# Designing a nanobody against pdtaR

The site on the putative transcriptional regulatory protein pdtaR from Palleronia abyssalis poses a problem of mixed chemistry. One helix displays leucine and methionine side chains right beside aspartates, so a binder must cover a greasy surface while accommodating charges that are costly to take out of water. All structures and outcomes here are computed, so each gain or loss in binding is a prediction rather than a measurement.

Target sequence: MQGKRILLVEDDTLIAMDIAMSLQDQGYTVSGPVRNEAEAFDLLTRETPDIAILDVHLGRDTDSFGIAKELRHRNIPLFFLTGYSEATIDVPDTLVGTTRLGKPVATKHLLRTIEAELAD

Starting nanobody: QVQLQESGGGLVQAGDSLRLSCAASGRSISSYYMGWFRQAPGKEREFVAASSTFGLIYDSVKGRFTISRNNAKNTVYLQMNSLKPEDTAVYYCVAFERSSLFSSSLQGLSVYWGQGTQVTVSS

Here is the predicted structure of the unmutated complex.
Amino acid sequence: MQGKRILLVEDDTLIAMDIAMSLQDQGYTVSGPVRNEAEAFDLLTRETPDIAILDVHLGRDTDSFGIAKELRHRNIPLFFLTGYSEATIDVPDTLVGTTRLGKPVATKHLLRTIEAELAD
Amino acid sequence: QVQLQESGGGLVQAGDSLRLSCAASGRSISSYYMGWFRQAPGKEREFVAASSTFGLIYDSVKGRFTISRNNAKNTVYLQMNSLKPEDTAVYYCVAFERSSLFSSSLQGLSVYWGQGTQVTVSS
């Protein structure tokens, strides 16, 4: 599990840095972080992450579902972080069953989820 | 509370190097993740670099900038090489308290900022 490469998709750079630095303290390598679909697709032309963590909302009425679909096509495990704990988010049919963690999320819970997804 | 003061900015030519310093007081920098952000006129503040075991450098400056720290001097540095006009900005030192929770807003994130130092790169 340590030494694995994590793609982090988060549009707020301070939030992204907090998560990325916490993951690096645990021995993970962080790809990106990237803020949007264009940056994510560009990064995927150069790297293959072992797992991706996607914030559902990327600001300005955009979401991460296009990125998630591409990751699924590449057989890269992923899960979502959402700022909404209620089931008000309509996910595309191809993404039903993808793990979602409601923010705020404890660091230890995030790490356990990463390990669980990588074990599958 | 940690207090941060940047220095080392100035006017330079494209291709030049600069080293920025961030002197901390009040608390040891060893208690924080330390980093640099920058803000160009009319643009949003953007991440530049942060210090951890492996370092985290924003892709657009990768290979040109290096972050380092000297815990004994309570100081963080940003070495900037091969400067370009697009690097012109106010550079801010930042200290992050480590978080046990990740939220959708900055309200739960303890971030301490310096006052900034101007870097101007002429072509």

Residues are numbered sequentially along each chain, without an antibody numbering scheme. Changes are always made to the binder, and each round builds on the running best, initially the starting nanobody.

In the starting model, the binder's framework and its three variable loops, CDR1 to CDR3, cover the target helix from T13 to D25. CDR2 also reaches target P33 and R35, while CDR3 runs along the target loop from P104 to T107.

## The CDR loops along the target helix and loop

Round 1 combines S99Y, S100L and F102I, and the variant underperforms the starting design in silico. Both original serines hydrogen-bond through their backbones to target T107, while binder F102 nestles among target D18, I19, S22, V105, T107 and L110. The variant cannot be placed reliably on the target, so its contacts offer no way to assign blame.

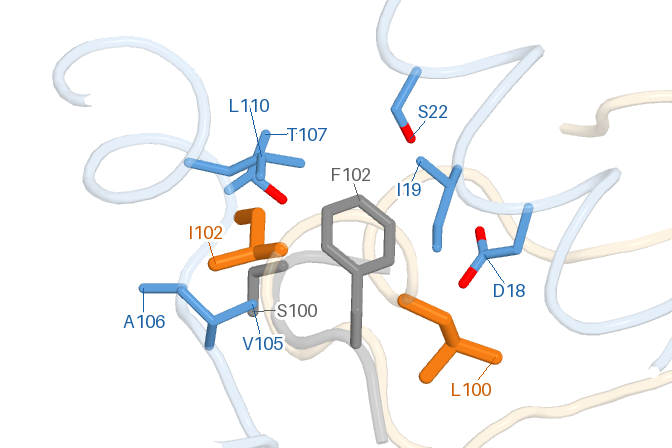
F102I and S100L are overlaid on the earlier pose near target I19, V105 and T107, with old side chains in gray, new ones in orange and target residues in blue. In every panel, a dashed line is a polar contact in that particular model; only those that persist from model to model count as bonds in the text.

Round 2 tries Y33L in CDR1, which underperforms in silico. The tyrosine lies against target M21 and D25 and hydrogen-bonds to the aspartate. A leucine side chain cannot make that bond, but without a dependable pose for the variant, the cause remains open.

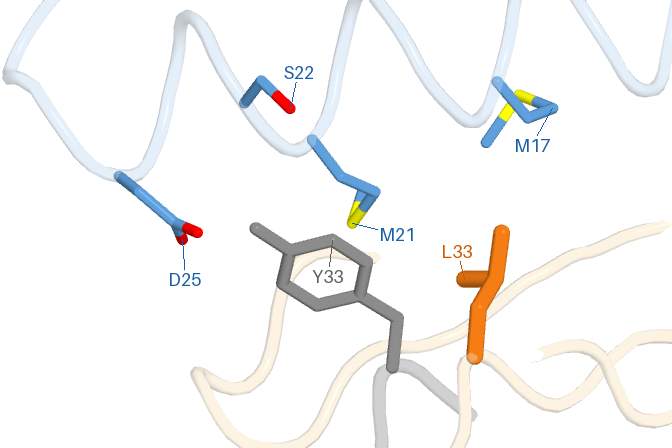
Y33L is shown with target M17, M21, S22 and D25.

With S52K, S99W and S100N, round 3 underperforms the running best in silico. Binder S52 originally hydrogen-bonds to target Q24, and the other serines hold target T107 through their backbones. Larger side chains might disturb this arrangement, though the new pose is too uncertain to tell.

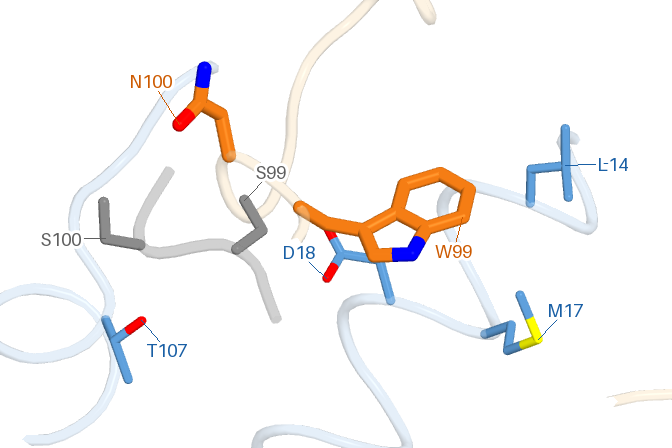
S99W and S100N appear with target L14, M17, D18 and T107.

Round 4 brings S51T, L56V and S99H, and performs about the same in silico. Binder position 51 only grazes target M21 either way. The shorter V56 gives up leucine's packing on target P33 and just brushes Q24, while H99 trades the backbone bond to target T107 for packing and a hydrogen bond with D18. Gains and losses may cancel, and the starting design remains the running best.

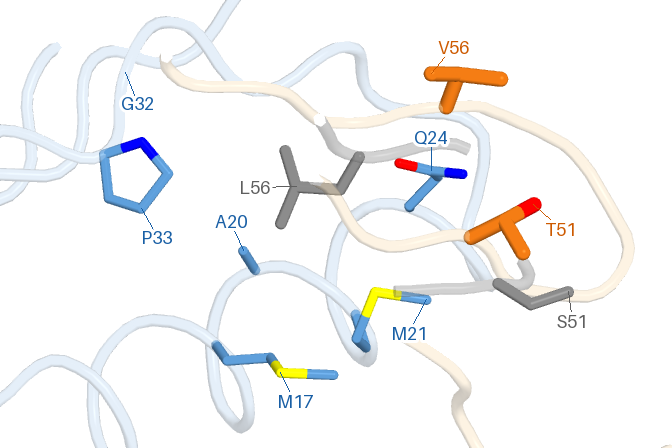
L56V and S51T are drawn with target residues including M21, Q24 and P33.

## Around target D18 and D25

Round 5 makes the single change L109R in CDR3, and it outperforms the starting design in silico. The leucine rests against target L14 and D18, offering only hydrocarbon to a negative charge. Arginine forms a salt bridge with D18, which plausibly explains the gain, even as binder Y33 loses its packing on target D25. L109R is carried forward.

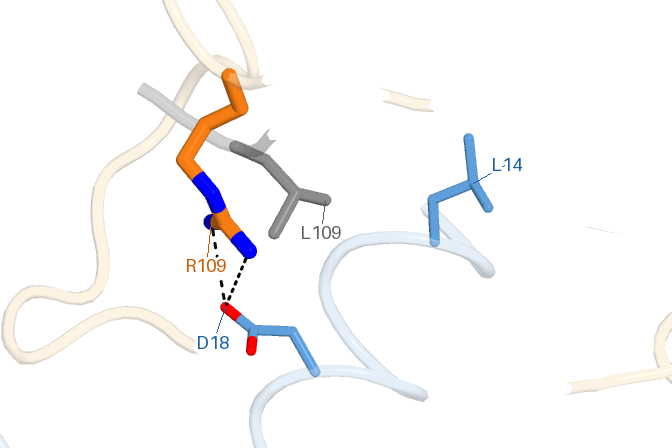
L109R is shown beside target L14 and D18.

L56I, R98E and F102L make up round 6, which underperforms in silico. Binder position 56 skims target Q24 before and after. E98 loses arginine's light contact with target D25, whose charge it now shares. L102 keeps the backbone bond to target V105, but phenylalanine's broad packing shrinks to target I19 alone, and binder Y33 loses a hydrogen bond to target S22. Either the charge reversal or the reduced packing could be responsible.

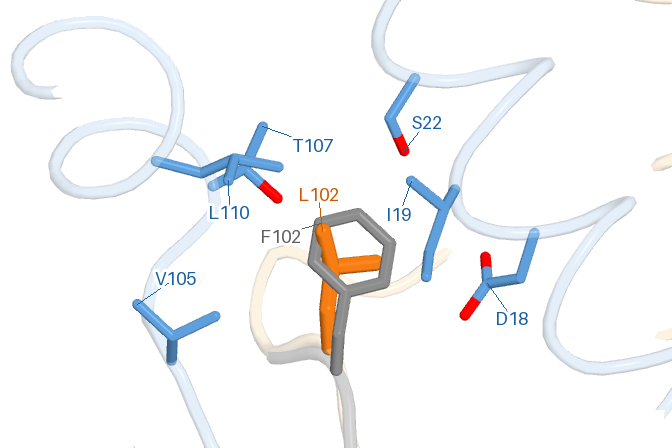
F102L appears among target D18, I19, S22, V105, T107 and L110.

Round 7 pairs F102G with S103D and underperforms the running best in silico. The phenylalanine's contacts vanish, as does serine's packing on target P104, and neither replacement holds the target steadily. The binder shifts, losing the backbone bonds from its S99 and S100 to target T107. Binder F96 gains packing on target L14 and binder R98 a salt bridge to target D25, apparently too little to compensate.

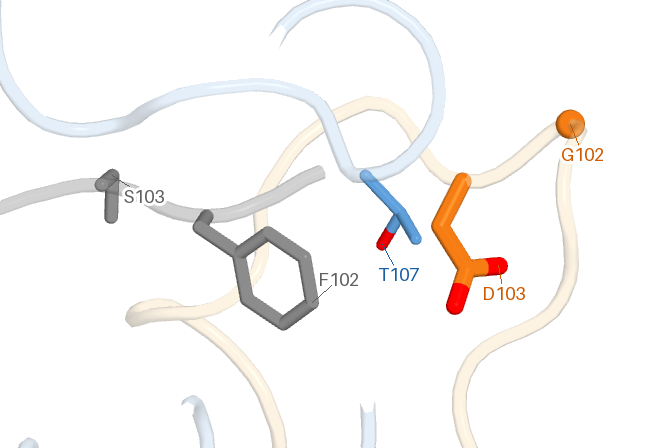
F102G and S103D are shown near target T107, with the old binder laid onto the new pose.

In round 8, L101W and R109K come out about level with the running best in silico. Tryptophan only skirts target P104 to T107, where leucine packs against P104 and V105. Lysine preserves the salt bridge to target D18, suggesting that either positive side chain can serve. Binder L56 also gains packing on target Q24, and binder S99 a hydrogen bond to target D18. Neither change is kept.

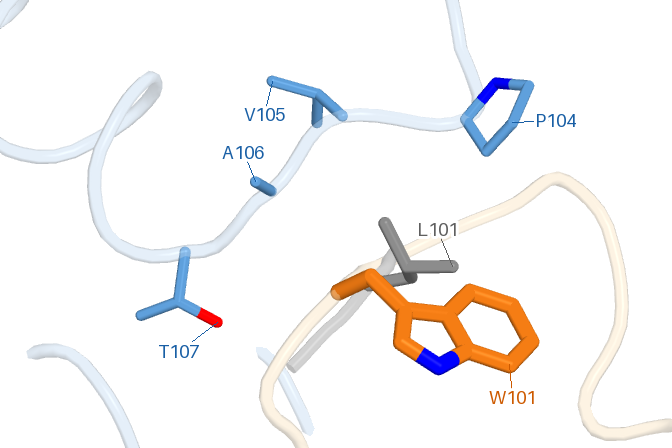
L101W is drawn beside target P104, V105, A106 and T107.

Round 9 tests Y33I, with no clear difference in silico. Isoleucine gives up tyrosine's hydrogen bonds to target S22 and D25 but packs against target M17 as well as M21. CDR2 gains contacts with target Q24 and E39, while CDR3 loses some with target S22 and T107. The tyrosine hydroxyl thus seems dispensable here, and the contacts do not explain why leucine fares worse in the starting background. Y33 stays.

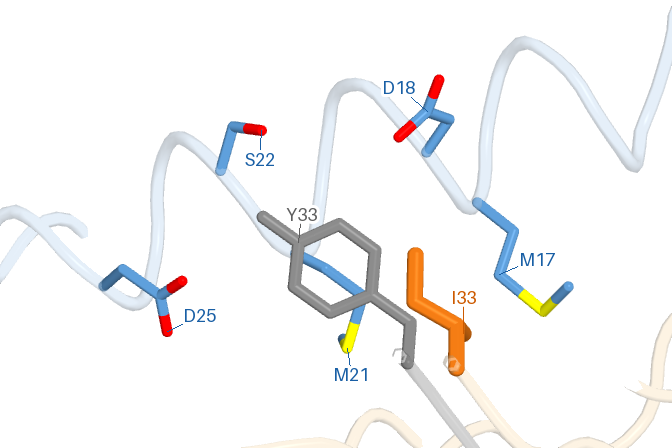
Y33I appears with target M17, D18, M21, S22 and D25.

## The path of CDR3 and the CDR2 edge

Round 10 combines F96L, F102G and S103D, and the result outperforms the running best in silico. Binder F96 packs against target M17 and D18, whereas L96 keeps only D18. G102 has no stable contact, and D103 leaves target P104 to brush A106 and T107. The binder shifts, and its S99 and S100 lose their bonds to target T107. In exchange, binder Y33 packs against target S22 and D25, and framework E46 forms a salt bridge with target R35.

Only F96L separates this variant from that of round 7, so it makes the difference in this background. Perhaps the smaller side chain lets the shifted binder settle better, though its effect alone is untested. All three changes are carried forward.

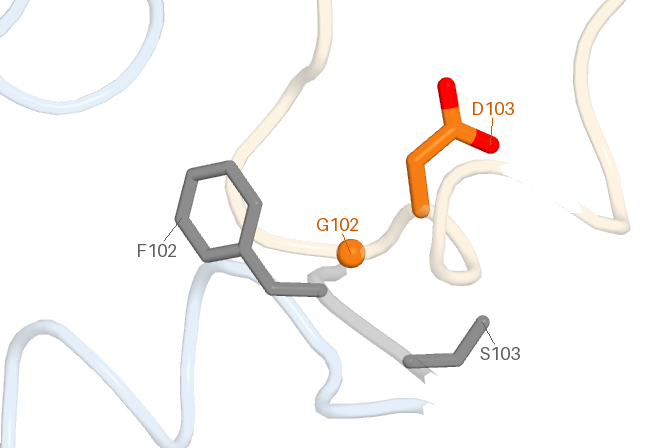
F102G and S103D are shown with the old binder laid onto the new pose and no target residue close enough to draw.

Round 11 introduces L56T and R109Y, and underperforms by a wide margin in silico. Binder L56 now covers target M21 and P33, while threonine makes no lasting contact. Y109 lies against target D18 but cannot form a salt bridge. Binder E46 also loses its bridge to target R35, and binder Y58 trades hydrogen bonds with target R35 and E39 for packing on P33.

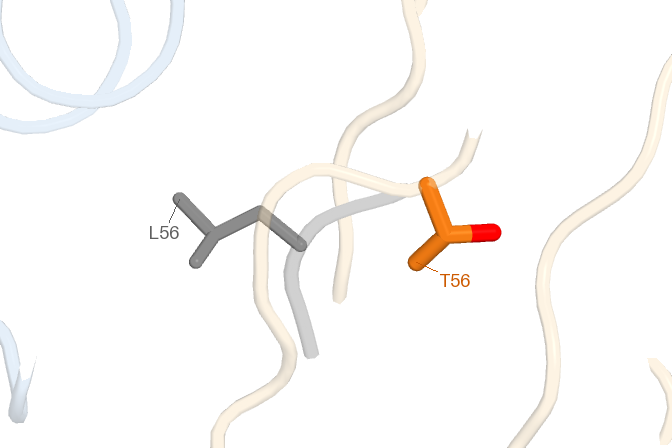
L56T is shown with the old binder superposed on the new pose and no target residue within drawing range.

R109Y alone, in round 12, underperforms the running best in silico. Again the salt bridge to target D18 becomes simple packing, which supports the inference that this position needs a positive charge. The drop is smaller than in round 11, suggesting that L56T adds a cost of its own there.

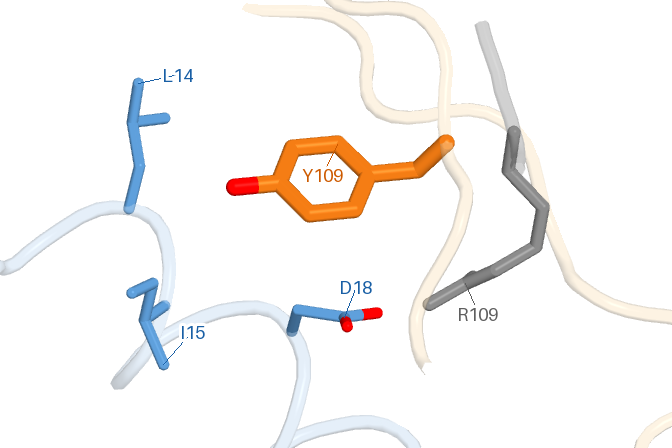
R109Y is drawn with target L14, I15 and D18.

Round 13 makes the change L96G, which heavily underperforms in silico. Glycine loses leucine's packing on target D18. Elsewhere, binder S99 loses a hydrogen bond to target S22, and binder S105 its packing on target P104. New contacts, including a salt bridge from binder K62 to target E47, do not make up for this. Removing the side chain may leave a cavity or loosen CDR3.

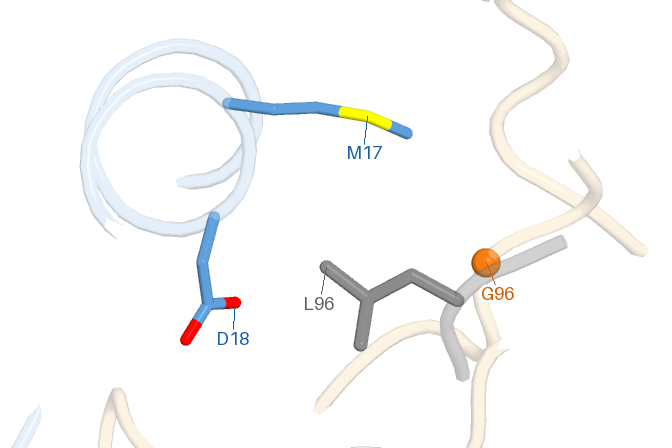
L96G appears beside target M17 and D18.

With L101V and S105T, round 14 outperforms the running best in silico. Where L101 only grazes the target, V101 packs against target K108 and L111 and bonds backbone to backbone with K108. T105 exchanges serine's packing on target P104 for I19, and hydrogen-bonds to the backbone of target V105. Both new residues are beta-branched, a shape that favors extended chain and may help CDR3 pair with the target. Neither is tested alone, and both are carried forward.

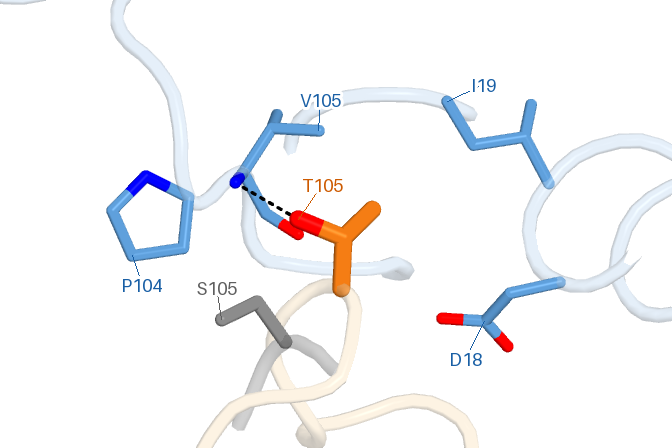
S105T is shown with target D18, I19, P104 and V105.

Round 15 tries T53Y and F54S in CDR2, and the pair underperforms in silico. Y53 packs against target D25, where threonine has no steady contact. S54 keeps a glancing contact with target Q24 but loses phenylalanine's light touch on M21. These small differences do not clearly explain the result.

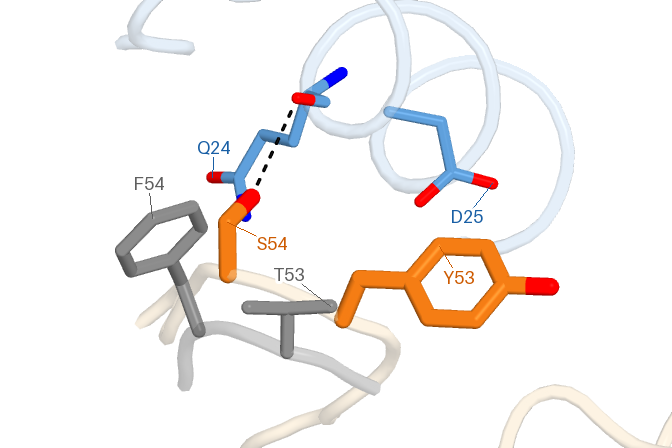
T53Y and F54S are drawn with target Q24 and D25.

## The whole interface

The overall best is the design from round 14, carrying F96L, L101V, F102G, S103D, S105T and L109R. It far outperforms the starting nanobody in silico, and its interface is predicted with moderate confidence.

Final sequence: QVQLQESGGGLVQAGDSLRLSCAASGRSISSYYMGWFRQAPGKEREFVAASSTFGLIYDSVKGRFTISRNNAKNTVYLQMNSLKPEDTAVYYCVALERSSVGDSTLQGRSVYWGQGTQVTVSS

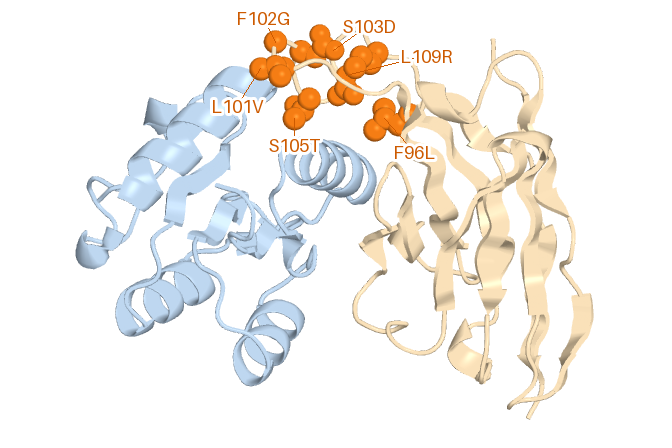
The final complex shows the target in pale blue and the binder in pale orange, with side chains that differ from the start as orange spheres.

The predictions favor hydrophobic cover for the target helix, with a partner for each of its aspartates. Binder F37, F47, A50, L56, L106 and W113 together cover target L14, M17 and M21, although of these only L56 is varied. Target D18 is best served by a positive side chain at binder position 109, with leucine at 96 packed alongside. Target D25 pairs with binder R98 and hydrogen-bonds to binder Y33 and S52. At the edge, binder E46, Y58 and D59 offer polar partners to target R35, E39 and R46.

Along target V105 to K108, the predictions favor backbone pairing through binder V101, D103 and T105, with compact beta-branched side chains at 101 and 105. They disfavor a neutral residue at binder position 109, glycine at 96 and, probably, a small polar residue at 56. Every variant that replaces binder F102 while keeping F96 fares worse, so the models support giving up that aromatic anchor only in the company of F96L.